User: The target is Group-specific protein from Bacillales.

Target sequence: MGNIYSAQNIAAYFIYELNEQRVFINSEALQHLLAKVEMDWKSRFGHSAFSENVSSLTTSKYAVKEVYEAYKECGECHLQIPAKEWHLEYGKFQLVHRPYGVPAFTADEQMLINNIIAKYREVILKKVS

Starting nanobody, numbered sequentially: QVQLVESGGGLVQPGGSLRLSCAASGRGFSLFAMNWVRQPPGKGLEWVSGINGTGTETVYADSVEGRFTIIRDNDKKMVYLQMTSLKTEDTAVYYCAKDTESTGRLTGRLESEGQGTQVTVSS

Modelled complex:
Amino acid sequence: MGNIYSAQNIAAYFIYELNEQRVFINSEALQHLLAKVEMDWKSRFGHSAFSENVSSLTTSKYAVKEVYEAYKECGECHLQIPAKEWHLEYGKFQLVHRPYGVPAFTADEQMLINNIIAKYREVILKKVS
Amino acid sequence: QVQLVESGGGLVQPGGSLRLSCAASGRGFSLFAMNWVRQPPGKGLEWVSGINGTGTETVYADSVEGRFTIIRDNDKKMVYLQMTSLKTEDTAVYYCAKDTESTGRLTGRLESEGQGTQVTVSS
């Protein structure tokens, strides 16, 4: 079943979607969003969404180390585009750098992700107001 | 820190053989196609070979077809590259790369996280 994803792709989804909604997201916020995915995915589906190992934010500065390493250079700055992966264009047999793509979420998975974004947006808007 | 660890490289004479290994960690290994890519000295990355999540489909670059065999062991979370009839142009750092599409299909969206393993083919 395709209910496990690369954390880089889930991170890319958050970055693209929050930018589309014009909502601030930095490296630290991204890790908190990933931690929320871990909690809610386990609660709903009985397992982690991530192919990567997951750490607790109570004992670590990251939920997913690979995503932390990809975005730590930005510091507290807003993330506008996802980190880049290598992409093979089969017709050309050459590798190029492109931002990570997004998962093809199922309807249930998309609802879970949408709820996480909605709650994050609510928190951010209250802090500003 | 590293989800993928390559090993098995070394110095070999032309016509020789080597077997590269890639140890994966994490979960859902069989949900992701796996690939080998290489970087020859002073050049960019070249794709070498790929294998789908179940191991039922393999694909090779023209330059290595017939000489290299990609194999995976999903129980041990391992990918191998059996190299034979090695040529000096096979000299490169070899990297194991995960296709990030979780359907097991070879889509070409590659993530490489390891340090690679050096293969040197020289007389």

Reply: All structures and binding outcomes here are computed predictions, not measurements.

User: With the starting nanobody as the template, what does G28->L do?

Reply: G28->L is predicted to impair binding. The glycine only grazes target I4, and with leucine there is no reliable model of the complex. A side chain may not fit here.

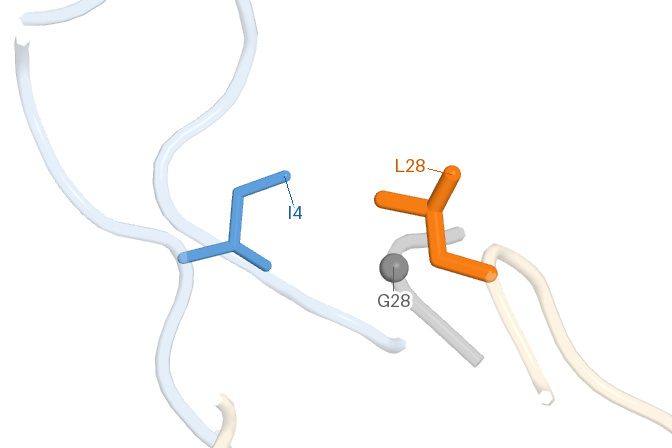
Binder G28->L near target I4, with the old side chain gray, the new one orange and target residues blue. Each close-up shows one of several predicted models, with close polar atoms joined by dashes; only those that persist from model to model count as bonds in the text.

User: What about K98->Q?

Reply: This variant scores below the template. Binder K98 hydrogen-bonds to target S51, whereas the glutamine variant cannot be placed with confidence. Lysine's reach or charge may matter.

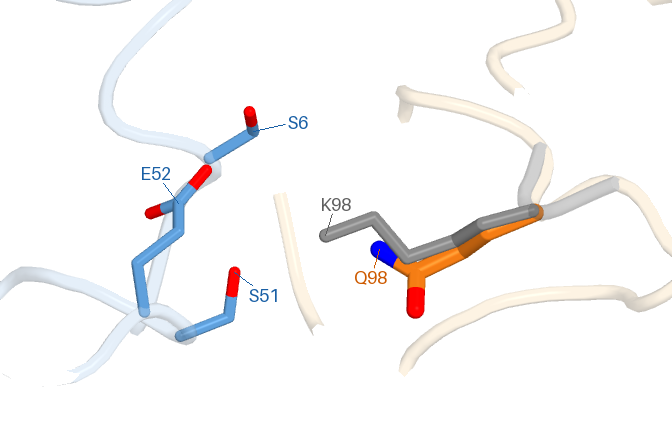
Binder K98->Q with target S6, S51 and E52.

User: How does L110->N fare?

Reply: It is predicted to destabilize the complex. Binder L110 rests against target W86, a strand residue, and their backbones hydrogen-bond. The variant has no dependable pose, perhaps because a small polar amide covers an aromatic ring poorly.

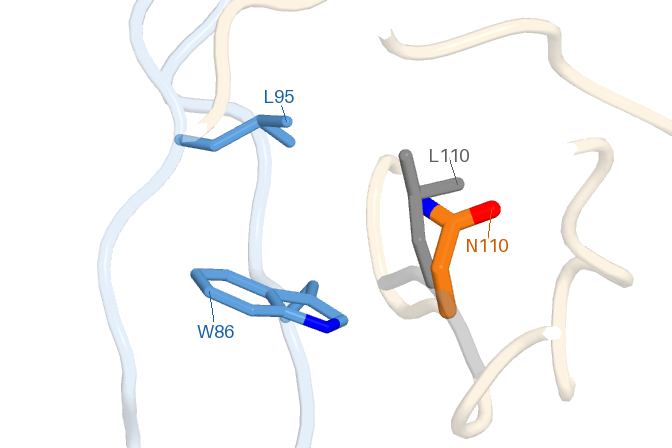
Binder L110->N with target W86 and L95.

User: And reversing a charge with E111->K?

Reply: The mutation is predicted to be harmful. Binder E111 lies near the like charge of target E52, but also touches and hydrogen-bonds to target Y100. Lysine should remove the repulsion, yet leaves the complex uncertain, possibly because it cannot accept a hydrogen bond from the tyrosine.

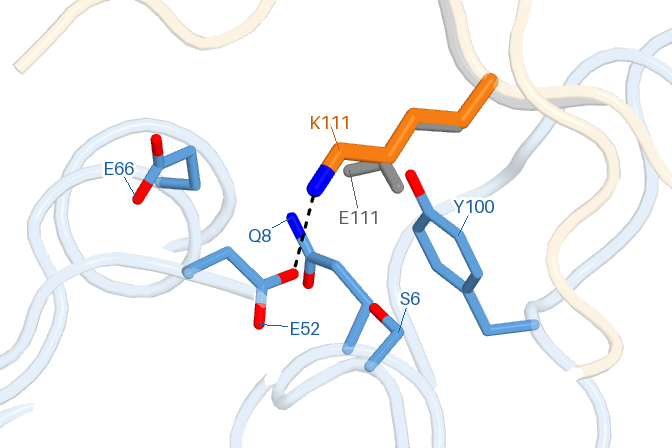
Binder E111->K with target residues including E52, E66 and Y100.

User: What happens with G28->D?

Reply: It scores below the template. Glycine's faint contact with target I4 gives way to an unresolved binding mode. Since leucine also does worse, the issue may be space or backbone flexibility more than polarity.

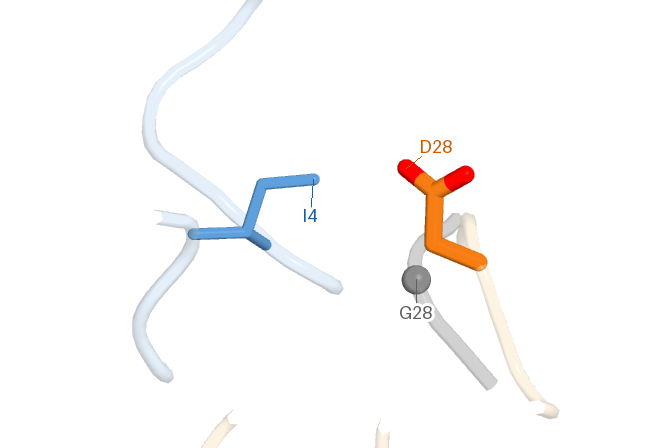
Binder G28->D beside target I4.

User: Does L106->D change anything?

Reply: It is predicted to impair binding. Binder L106 only brushes target Y90, yet the aspartate variant has no trustworthy placement. So slight a contact does not explain the result.

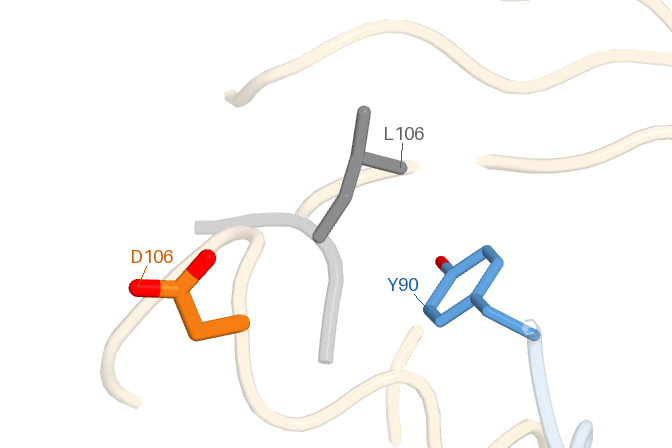
Binder L106->D near target Y90, overlaid on the template's pose.

User: What is the effect of F32->D?

Reply: The prediction is a less stable complex. Binder F32 lies against target loop residues I4 and S51, and no clear pose emerges with aspartate. A small charged group is probably a poor partner for the isoleucine.

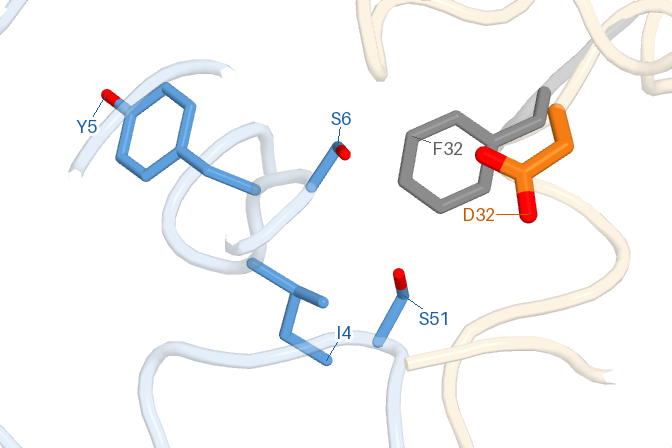
Binder F32->D with target I4, Y5, S6 and S51, overlaid on the template's pose.

User: How about G26->R?

Reply: G26->R scores below the template. The glycine skims target S51 and N53, while the arginine variant cannot be positioned reliably. A long, charged side chain may be hard to accommodate beside this loop.

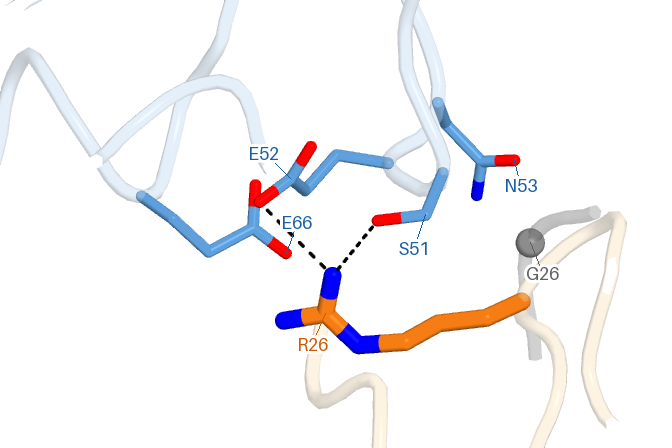
Binder G26->R with target S51, E52, N53 and E66.

User: And F32->T?

Reply: This mutation is predicted to be harmful. It removes the ring that covers target I4 and S51, and the binding geometry becomes uncertain. Neutral threonine and charged aspartate both fall short, suggesting that the large nonpolar surface is what counts.

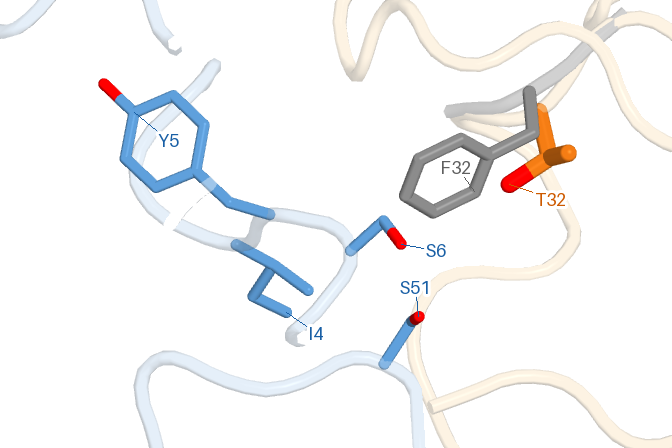
Binder F32->T with target I4, Y5, S6 and S51, overlaid on the template's pose.

User: What does E111->D do?

Reply: E111->D is predicted to improve binding, and this variant becomes the template. Aspartate keeps both the hydrogen bond and the packing with target Y100, but is no longer close to target E52. Shortening the side chain by one carbon probably eases the repulsion while preserving the useful carboxylate.

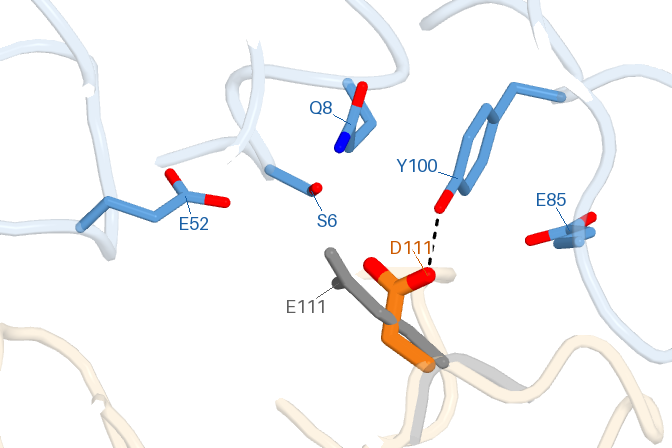
Binder E111->D with target residues including E52, E85 and Y100.

User: How does L31->N compare?

Reply: It scores below the new template. Leucine sits against target I4, which asparagine hardly reaches. Binder S102 also loses its hydrogen bond to the backbone of target I4, though it gains contact with target Y5. The weaker grip around the isoleucine likely outweighs that gain.

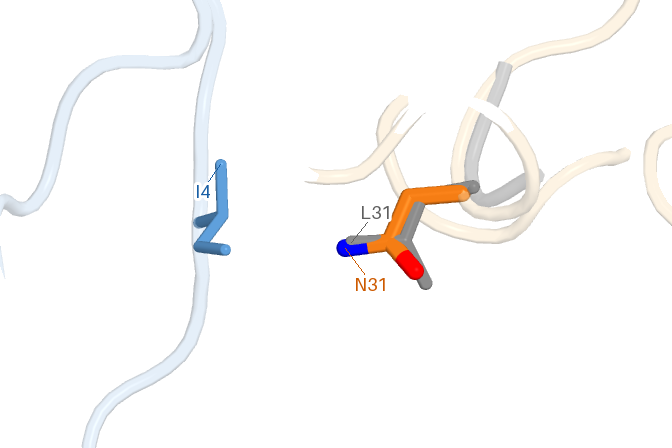
Binder L31->N beside target I4.

User: What comes of G26->T?

Reply: The mutation is predicted to be helpful and joins E111->D in the template. Glycine makes only glancing contact with target S51 and N53, whereas threonine settles against that serine. This packing may account for the gain, although binder K98 loses its hydrogen bond to the same residue.

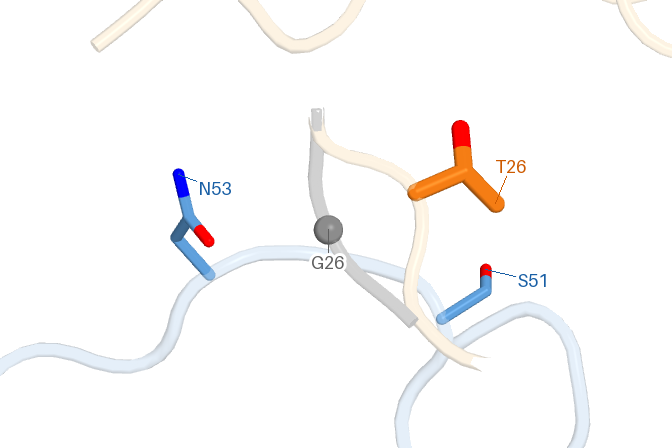
Binder G26->T with target S51 and N53.

User: What about R27->V?

Reply: It scores far below the template. Binder R27 contacts target I4, S48 and S51, and hydrogen-bonds to target S48 and the backbone of F50 and E52. Its own backbone also pairs with that of target S51. Valine yields no credible pose, probably because its short, nonpolar side chain cannot support this network.

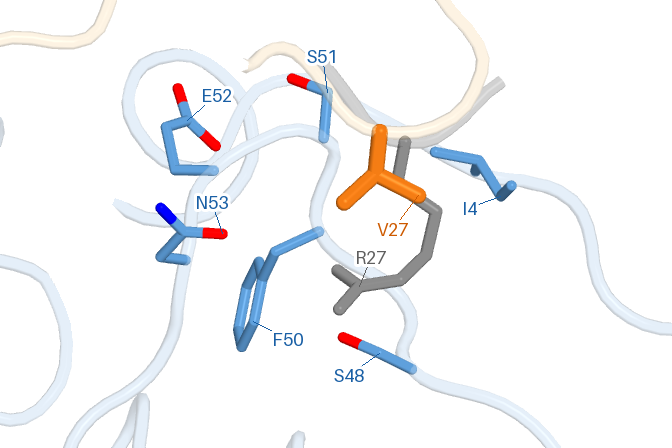
Binder R27->V with target I4, S48, F50, S51, E52 and N53.

User: And G28->R?

Reply: G28->R is predicted to destabilize the complex severely. Glycine scarcely meets target I4, and the arginine variant has no well-defined placement. Nonpolar, acidic and basic replacements all do worse, so the binder's loop may need glycine's small size or backbone freedom.

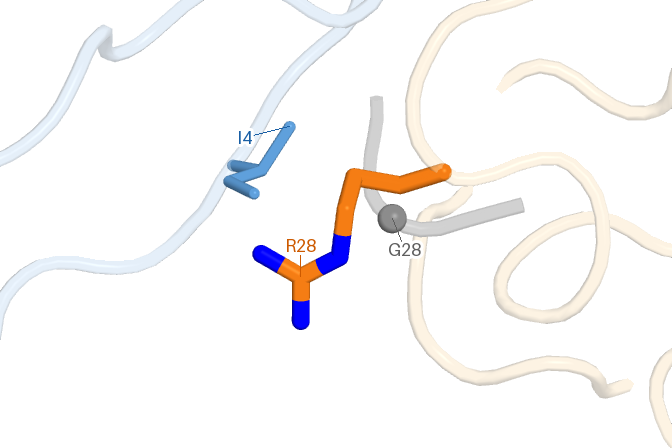
Binder G28->R beside target I4.

User: How does L110->M turn out?

Reply: It scores far above the template and is carried forward. Methionine retains leucine's backbone hydrogen bonding and packing with target W86, and also reaches target L95. Elsewhere, binder V37 gains contact with target W86, while binder L45 and W47 form backbone hydrogen bonds with target L95 and F93, respectively. The flexible, unbranched side chain may let this whole hydrophobic face seat more closely.

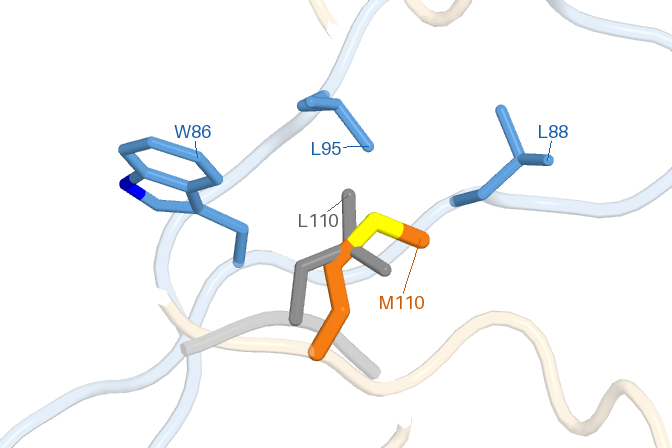
Binder L110->M with target W86, L88 and L95.

User: What if glycine is restored with T26->G?

Reply: That is predicted to impair binding, so threonine stays. In this template it touches target S51 only lightly, much as glycine does target S51 and N53. The reversal even restores binder R27's packing against target F50 and binder K98's hydrogen bond to target S51, so the contacts do not explain the preference.

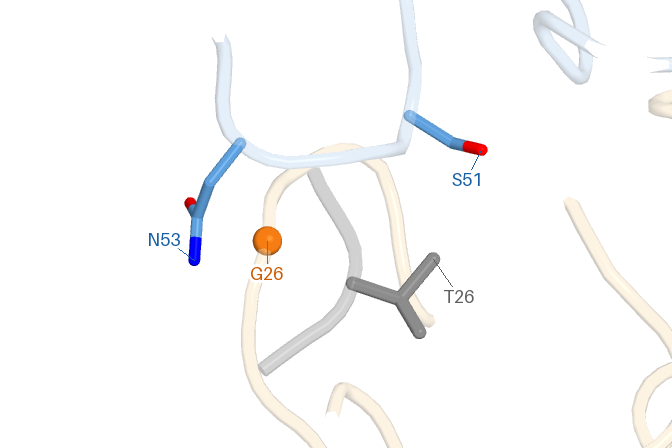
Binder T26->G with target S51 and N53.

User: What does G108->R do?

Reply: It is predicted to be harmless, scoring about level with the template, which keeps glycine. Arginine preserves the backbone pairing with target L88, adds hydrogen bonds to the backbone of target L88 and E89, and leans on target L88 and Y90. However, binder E113 comes near the like charge of target E66, which may offset these additions.

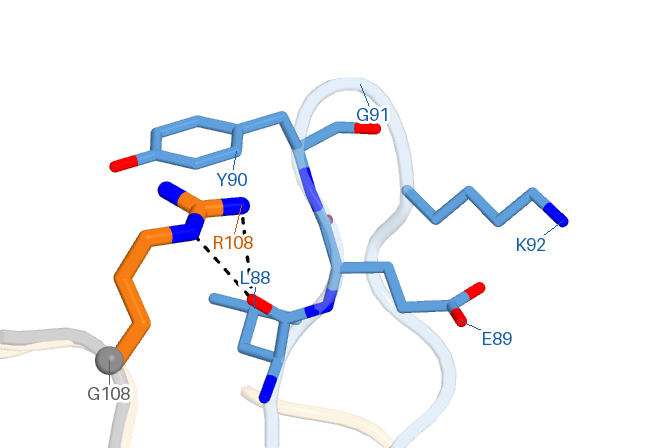
Binder G108->R with target residues including L88, E89 and Y90.

User: And D111->W?

Reply: D111->W is predicted to be very harmful. Aspartate contacts and hydrogen-bonds to target Y100, while tryptophan gives no convincing complex. Together with the lysine and glutamate results, this suggests a site suited to a short acidic side chain.

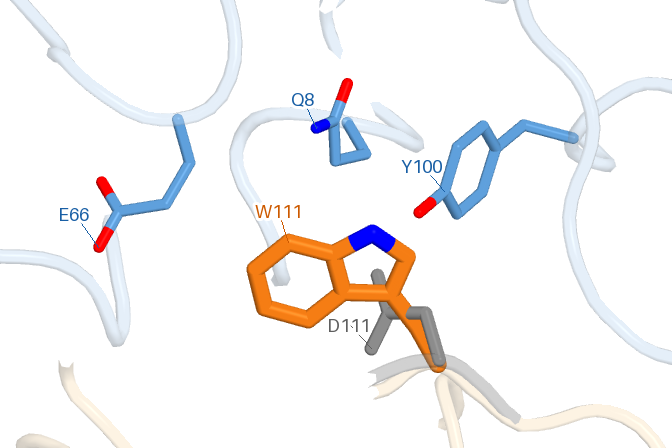
Binder D111->W with target Q8, E66 and Y100.

User: Which design ranks highest overall?

Reply: The variant carrying G26->T, L110->M and E111->D. It scores far above the starting nanobody, and its interface is predicted with confidence.

Its sequence: QVQLVESGGGLVQPGGSLRLSCAASTRGFSLFAMNWVRQPPGKGLEWVSGINGTGTETVYADSVEGRFTIIRDNDKKMVYLQMTSLKTEDTAVYYCAKDTESTGRLTGRMDSEGQGTQVTVSS

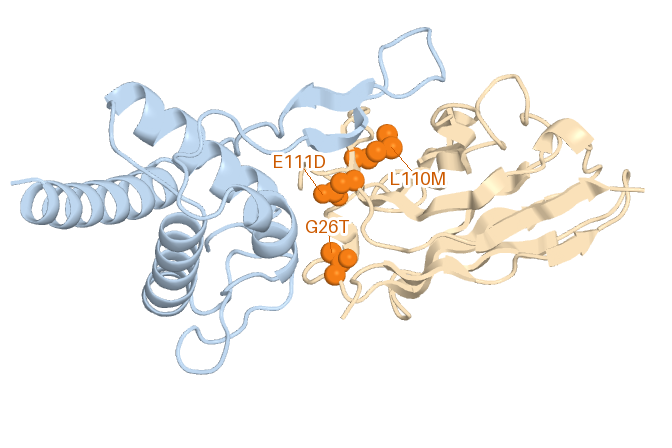
The whole final complex, with the target pale blue, the binder pale orange and the side chains of binder T26, M110 and D111 as orange spheres.

User: What does this target want from a binder?

Reply: The predictions favor hydrophobic cover for target W86, L88, F93 and L95, supplied by binder V37, L45, W47 and M110 and reinforced by backbone hydrogen bonds. At binder position 110, methionine does much better than leucine, and asparagine does worse.

At the target loops around I4 and S51, they favor binder R27 for its hydrogen bonds, nonpolar L31 and aromatic F32 for packing, and threonine at position 26. Beside target Y100, they favor aspartate at binder position 111, which hydrogen-bonds while staying clear of target E52.

On the binder, the predictions argue against replacing G28, shortening R27 to valine, putting small polar residues at 31 or 32, and using arginine at 26 or lysine or tryptophan at 111. K98->Q and L106->D are also disfavored, at least in the starting design. Contacts alone are an incomplete guide: binder G28 hardly meets the target yet tolerates none of the replacements tried, while G108->R adds contacts with no predicted gain.